# Nanobody substitutions against a bacterial PD(D/E)XK endonuclease domain-containing protein

Target sequence: MSNPKPRKKKRKSGIPTGNAGEYFVMGELLRRGFDAQLADRNTKNYDILVGLPSDKVLKKLQVKTVRSAPWYVKTASYSDDLAAQLTIFVLLGDEKAQKQVRYFITRNNEVARHVHHPQNWKNNGFMPLNAIKEYEDRWEIFAD

Starting nanobody, numbered sequentially rather than by an antibody scheme: EVQLVESGGGLVQAGGSLRLSCVASGIDEDEFAMAWYRQPPGNERDWVATIINDRLDYADSVKGRFTVSRDNAKNTLYLQMNSLEPEDTATYYCWDMSSKIWGQGTLVTVSS

Co-folded model of the target and the binder:
Amino acid sequence: MSNPKPRKKKRKSGIPTGNAGEYFVMGELLRRGFDAQLADRNTKNYDILVGLPSDKVLKKLQVKTVRSAPWYVKTASYSDDLAAQLTIFVLLGDEKAQKQVRYFITRNNEVARHVHHPQNWKNNGFMPLNAIKEYEDRWEIFAD
Amino acid sequence: EVQLVESGGGLVQAGGSLRLSCVASGIDEDEFAMAWYRQPPGNERDWVATIINDRLDYADSVKGRFTVSRDNAKNTLYLQMNSLEPEDTATYYCWDMSSKIWGQGTLVTVSS
């Protein structure tokens, strides 16, 4: 006689969510006329290279995607070395409501002060949604 | 506007258990990041536990004795406190990390 196992609350996998966010961002960038390329799977510090077709140097863009805020972030992303790096926070939204995907486009130094570091977290923190709402849909930043 | 209301505090004997509730309203439906803090009499607020979506973190002093959970349908955060000790005596606060709003607190007194 086997007892049915209690159903564990399913944790959302990060891999399909992260991949979805990158493809949504690529679609938006290409639709808006930017030159954009996904990074190689083994590339560390960015997910997309982006710029205008006329640009000599493309910008590095990190993509951080969640289904529900806040975003998990690495402390190292907000070091002075990466202050000018672009990070786009992607909110995939509520599965049930079929909400539009939302995008918050930031330079790391603009939002570094908003990273919260819960107690006992060493190398990581989180980015609250309320702290970055003003950066929603700043696609023009990629034309600078 | 975010409002947080704690309840469930009271007087309990050492070794006992108590369950605190924090009912939240006005929270953004797309975010859940909350914490429990406590302020012992005459002391500063100390961090107790954090819940960020499905991630839980506890202060070393409460690990194994306290459990955080939530009921998303009721927008309620819980703190189950077991094996209580007099040193757990404090006013317990919930805190919404995104809005930085505190509740008014609920007093827990653990007598020996």

All structures and outcomes here are computed predictions, and none has been checked by experiment.

Round 1. The binder takes I52V in CDR2 and S98L in CDR3. I52 packs against target P70, W121 and F126, while S98 only grazes target P128 and N130. Predicted binding improves greatly, and this variant becomes the parent. V52 keeps the packing and adds a backbone hydrogen bond to target Y72, as do binder D54 and R55. L98 rests on target F126 and P128. Closer backbone pairing and better nonpolar coverage may both contribute.

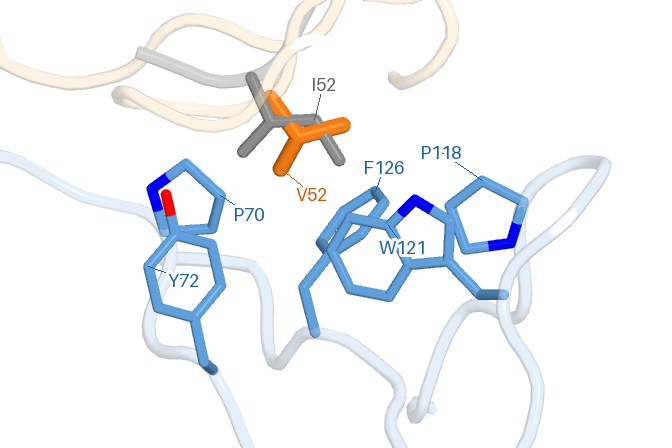
I52V near target P70, Y72, W121 and F126, with the old side chain gray, the new one orange and target residues blue. Dashes in these pictures mark polar contacts in a single prediction; the text follows the consensus of the predictions, so the two can differ.

Round 2. D30G and E31R alter CDR1. D30 forms a salt bridge with target K99 and a backbone hydrogen bond with A69. E31 packs on target A69, P128 and L129 and hydrogen-bonds to the L129 backbone. The predicted affinity trails the parent's by a wide margin. No reliable pose emerges, possibly because both acidic groups are gone and arginine cannot accept a backbone hydrogen bond as glutamate can.

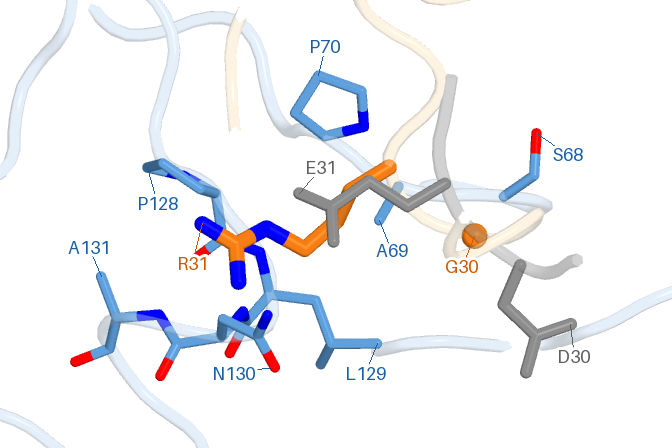
D30G and E31R laid onto the parent's pose, near target A69, P128 and L129.

Round 3. D30S replaces the binder's partner for target K99, and A33L enlarges a CDR1 residue that sits against target F126. The pair is predicted to be strongly destabilizing for binding. The binder cannot be placed with confidence. Serine lacks the charge for a salt bridge, and leucine may not fit where alanine does.

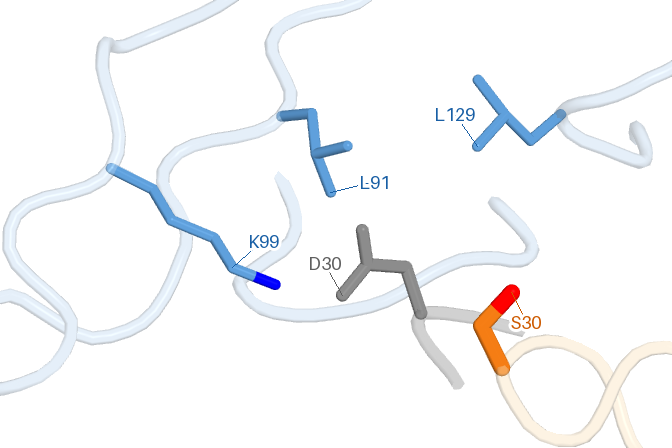
D30S with target L91, K99 and L129.

Round 4. M97L and L98R change CDR3, where both old residues lie on target F126 and L98 also covers P128. Introducing them sharply decreases predicted affinity. Without a dependable pose the cause is uncertain, but a charged arginine seems poorly suited to this nonpolar patch.

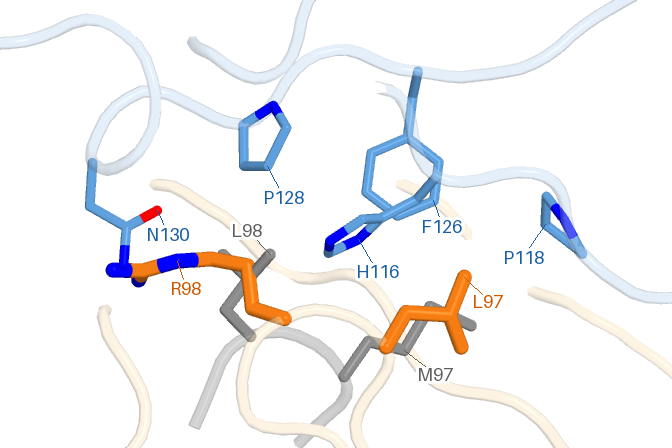
M97L and L98R near target P118, F126 and P128.

Round 5. D28I in CDR1 and D57I in CDR2 replace aspartates that form, respectively, a salt bridge with target K133 and a hydrogen bond with W121. Modelled binding worsens. I28 finds no stable partner, I57 merely packs on target W121, and binder D30 and F32 lose their backbone bonds to target A69. The added packing apparently does not repay the lost polar contacts.

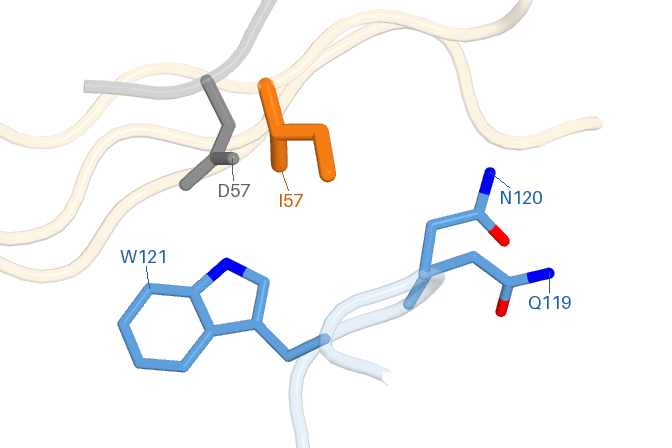
D57I beside target Q119, N120 and W121.

Round 6. D28R reverses the binder charge facing target K133. R55L changes a CDR2 residue that packs on target Y72 and W121 and bonds to Y72 through its backbone. The computed affinity falls below the parent's. L55 preserves those contacts, but R28 makes no lasting contact, and binder E29 and D30 lose their salt bridges to target K99. This suggests that CDR1 is loosening from the target's lysines.

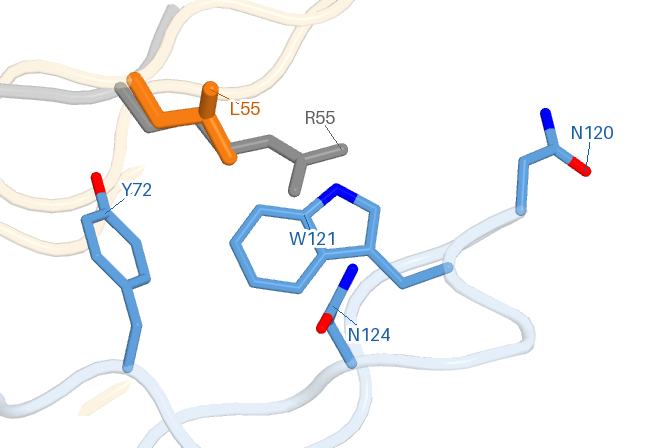
R55L near target Y72 and W121.

Round 7. The substitutions are F32Y in CDR1 and L98F in CDR3. F32 makes a backbone hydrogen bond with target A69, and L98 lies across target F126 and P128. The predicted effect on binding is heavily destabilizing. No trustworthy pose is found. Both side chains grow, so crowding is possible, but the contacts cannot show it.

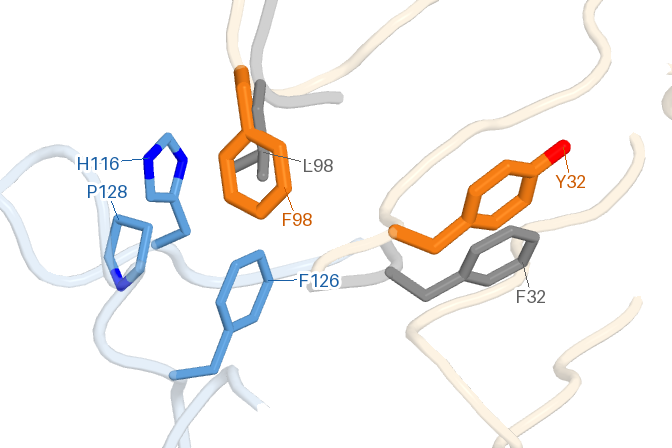
F32Y and L98F, with target H116, F126 and P128.

Round 8. D54R in CDR2 is paired with M97L in CDR3. D54 makes a backbone hydrogen bond to target Y72, and M97 packs on target F126. Introducing the pair increases predicted affinity, and both are carried forward. R54 retains the backbone bond, while L97 touches target P118 as well as F126, which may fill the nonpolar surface better. Since M97L is acceptable here, L98R becomes the likelier cause of the loss in round 4.

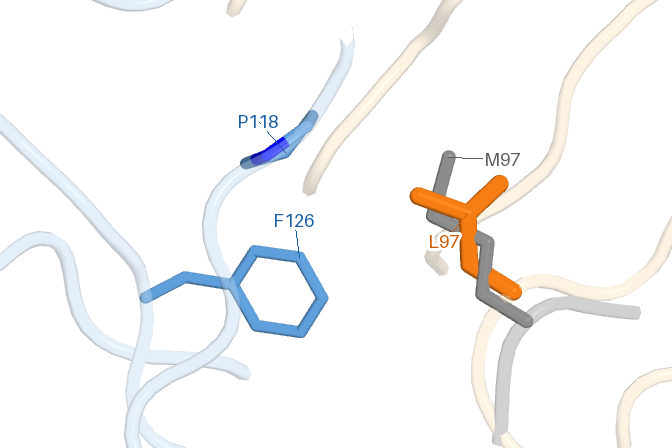
M97L against target P118 and F126.

Round 9. D28Q neutralizes the binder's partner for target K133. V52G removes the side chain that packs on target P70, W121 and F126. Predicted binding worsens drastically. The model gives no credible pose. Glycine probably leaves a cavity among these rings and makes the backbone that pairs with target Y72 more flexible, though the lost salt bridge may also count.

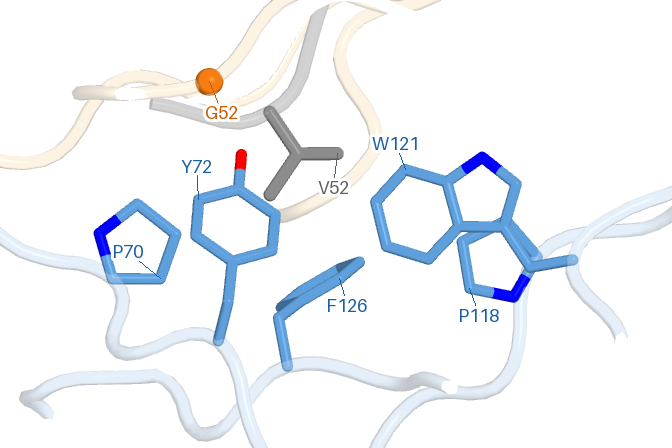
V52G among target P70, Y72, W121 and F126.

Round 10. The binder takes D30N and D57R. D30 bonds to the target A69 backbone, packs on L91 and pairs with K99, while D57 hydrogen-bonds to target W121. The expected affinity is far below the parent's. N30 only brushes target A69, R57 only brushes N120 and W121, and binder D28 loses target K133. Asparagine keeps aspartate's shape without its charge, and arginine cannot accept a bond from the tryptophan NH, so both sites may prefer an acid.

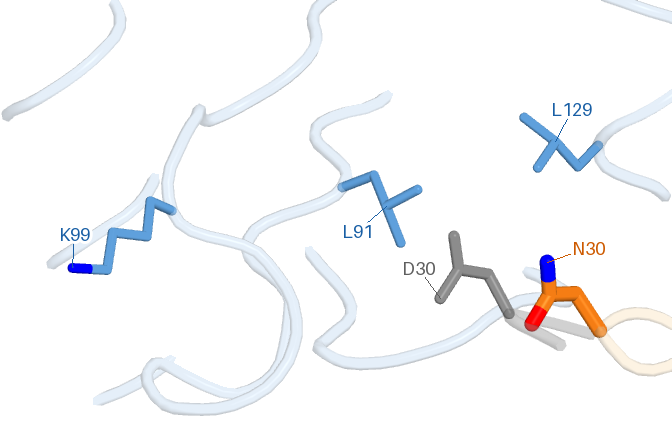
D30N with target L91, K99 and L129.

Round 11. L97F and L98M replace the CDR3 leucines, the first packed on target P118 and F126 and the second on H116, F126 and P128. The change is computed to destabilize binding. F97 reaches target H116 while M98 lets it go. Further off, binder F32 loses its bond to target A69, and N53 loses target P70 and Y72. The larger ring may shift the binder enough to disturb the other loops.

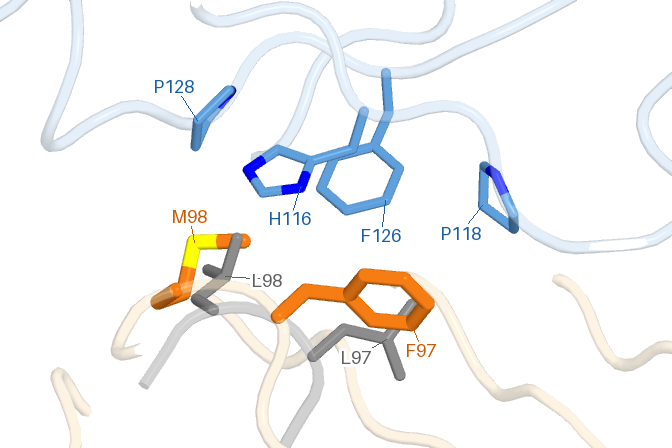
L97F and L98M near target H116, P118, F126 and P128.

Round 12. F32W is combined with R55L. F32 bonds through its backbone to target A69, and R55 does the same to target Y72 while packing on Y72 and W121. Introducing them lowers modelled affinity. W32 has no stable contact, and L55 keeps the packing but not the bond. Binder D28 and D57 also lose target K133 and W121. Because L55 retains its bond in round 6, the bulky tryptophan is the more plausible source of disruption.

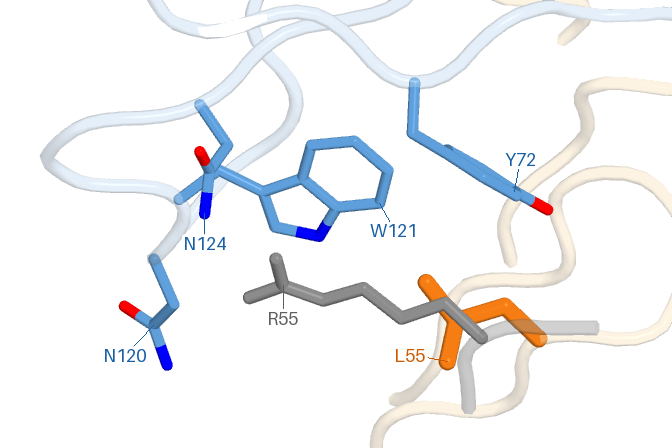
R55L beside target Y72, N120 and W121.

Round 13. E29D shortens a CDR1 residue that forms a salt bridge with target K99. L98N puts a polar group in place of the leucine on target H116, F126 and P128. Predicted binding holds about level, and the parent is kept. D29 has no steady partner, and N98 only skims the leucine's patch. The contacts do not explain why this costs so little, but neither interaction appears essential.

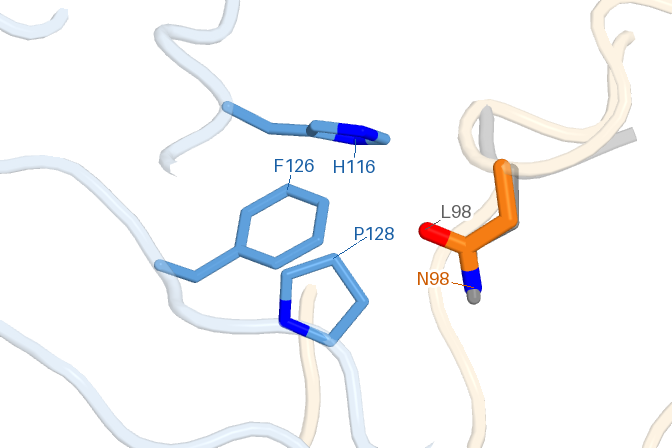
L98N near target H116, F126 and P128.

Round 14. D30W and E31I make the middle of CDR1 hydrophobic. D30 contacts target A69, L91 and K99, and E31 contacts A69, P128 and L129, including the L129 backbone. The predicted affinity trails that of the parent. The pose shifts, with W30 on target A69 and L129, I31 on P70 and F126, and binder V52 moving from target P70 to P118. Nonpolar packing seems a poor replacement for the acids' directional bonds.

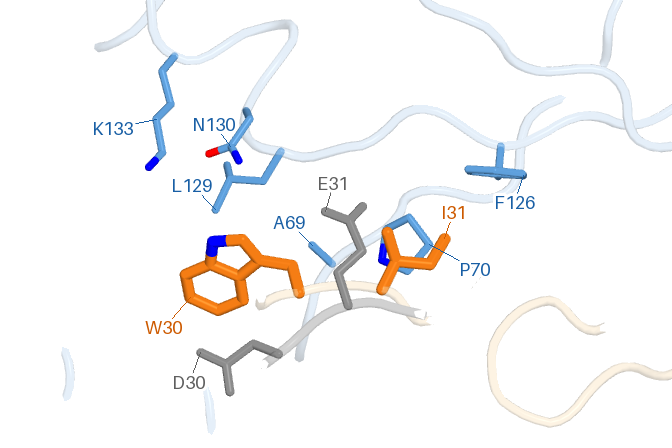
D30W and E31I near target A69, P70, F126 and L129, with the old binder laid onto the new pose.

Round 15. D30M and F32Y change two binder residues that bond to the target A69 backbone, with D30 also touching L91 and K99. The pair is predicted to destabilize binding. M30 scarcely meets target A69, and Y32 makes no consistent contact. Binder D28 loses target K133, and N53 loses its bonds to the S68 and P70 backbone. CDR1 probably seats less well against this target loop.

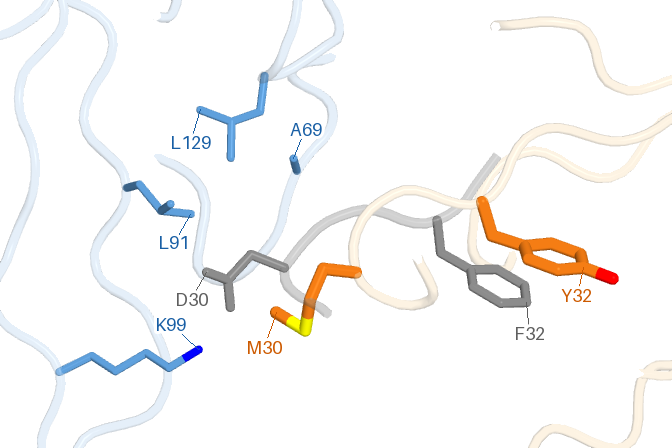
D30M and F32Y with target A69, L91, K99 and L129.

Round 16. The substitutions are E31D in CDR1 and N53G in CDR2. E31 packs on target A69, P128 and L129 and bonds to the L129 backbone. N53 hydrogen-bonds to target S68 and P70 and packs on Y72. Introducing them raises predicted affinity, giving a new parent. D31 bonds to the backbone of both target L129 and N130, suggesting that the shorter acid caps this helix better. G53 makes only light contact, perhaps leaving room for binder R54, which now bonds to target S68. Binder D30 trades target A69 and K99 for L129, framework Y37 bonds to target Q119, and binder D28 loses target K133.

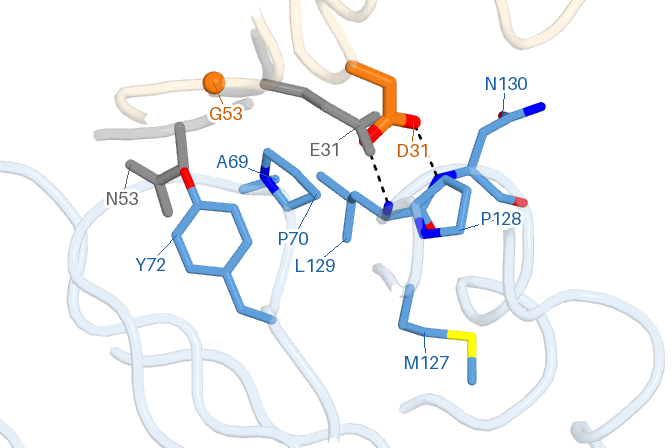
E31D and N53G near target A69, P70, Y72, L129 and N130.

Round 17. D31E and R54D restore two starting residues. D31 bonds to the backbone of target L129 and N130, while R54 bonds to target S68 and Y72 and packs on the Y72 ring. Computed binding worsens markedly. E31 keeps the bond to target L129 but not N130, and D54 has no stable contact. Binder R55 loses its bond to target Y72, and Y37 loses target Q119. Weakening the helix and strand contacts together may explain the size of the drop.

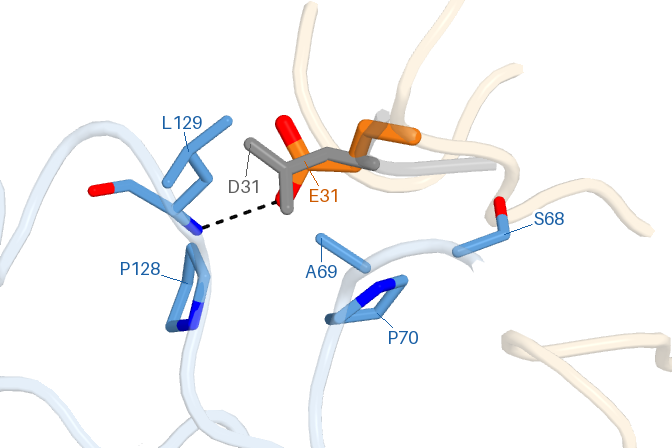
D31E near target A69, P128 and L129, with the old binder laid onto the new pose.

Round 18. R54N and D57V alter CDR2, where R54 engages target S68 and Y72 and D57 hydrogen-bonds to target W121. The predicted affinity falls short of the parent's. N54 retains only the backbone bond to target Y72, V57 just packs on W121, and binder Y37 loses target Q119. Asparagine is probably too short to stand in for arginine, and valine's side chain cannot hydrogen-bond.

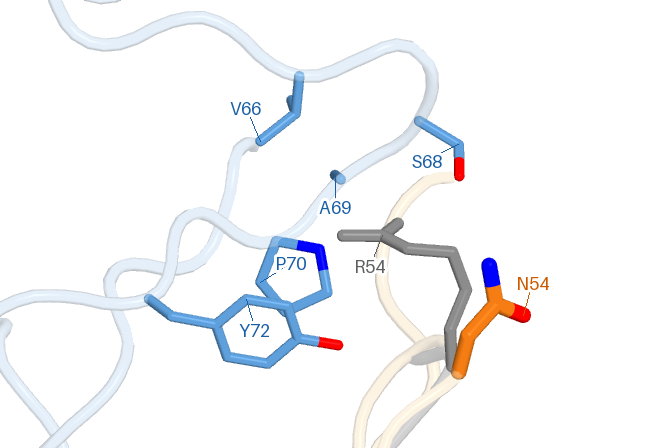
R54N near target S68, P70 and Y72.

The best design is the round 16 variant, carrying E31D, I52V, N53G, D54R, M97L and S98L. It is predicted to bind far better than the starting nanobody, with a confidently modelled interface.

Final sequence: EVQLVESGGGLVQAGGSLRLSCVASGIDEDDFAMAWYRQPPGNERDWVATIVGRRLDYADSVKGRFTVSRDNAKNTLYLQMNSLEPEDTATYYCWDLLSKIWGQGTLVTVSS

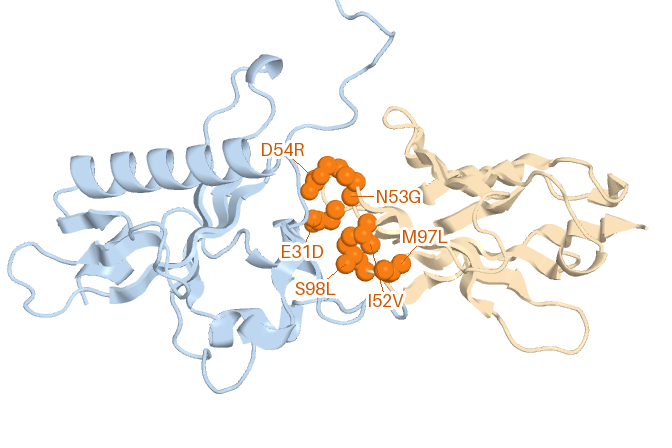
The final complex, with the target pale blue, the binder pale orange and side chains that differ from the start as orange spheres.

The predictions favor a binder that covers the nonpolar surface around target F126 and secures its edges with hydrogen bonds. Substitutions come in pairs throughout, so individual preferences are inferred. The nonpolar contact comes from a small A33, a compact V52 on target W121 and F126, and leucines at 97 and 98 reaching target H116, P118 and P128, although asparagine appears tolerable at 98. Binder positions 52, 54 and 55 make backbone bonds to target Y72. With glycine at 53, a long arginine at 54 also reaches target S68. Aspartate is favored at 31 for the backbone of target L129 and N130, and at 57 for target W121. Every variant replacing binder D30 fares worse, yet the final pose lacks the salt bridges to target K99 and K133, so those pairings appear dispensable. The predictions argue against removing the acids at binder positions 28, 30, 31 and 57, adding bulk at 32, 33 or 97, and placing glycine at 52 or arginine or phenylalanine at 98.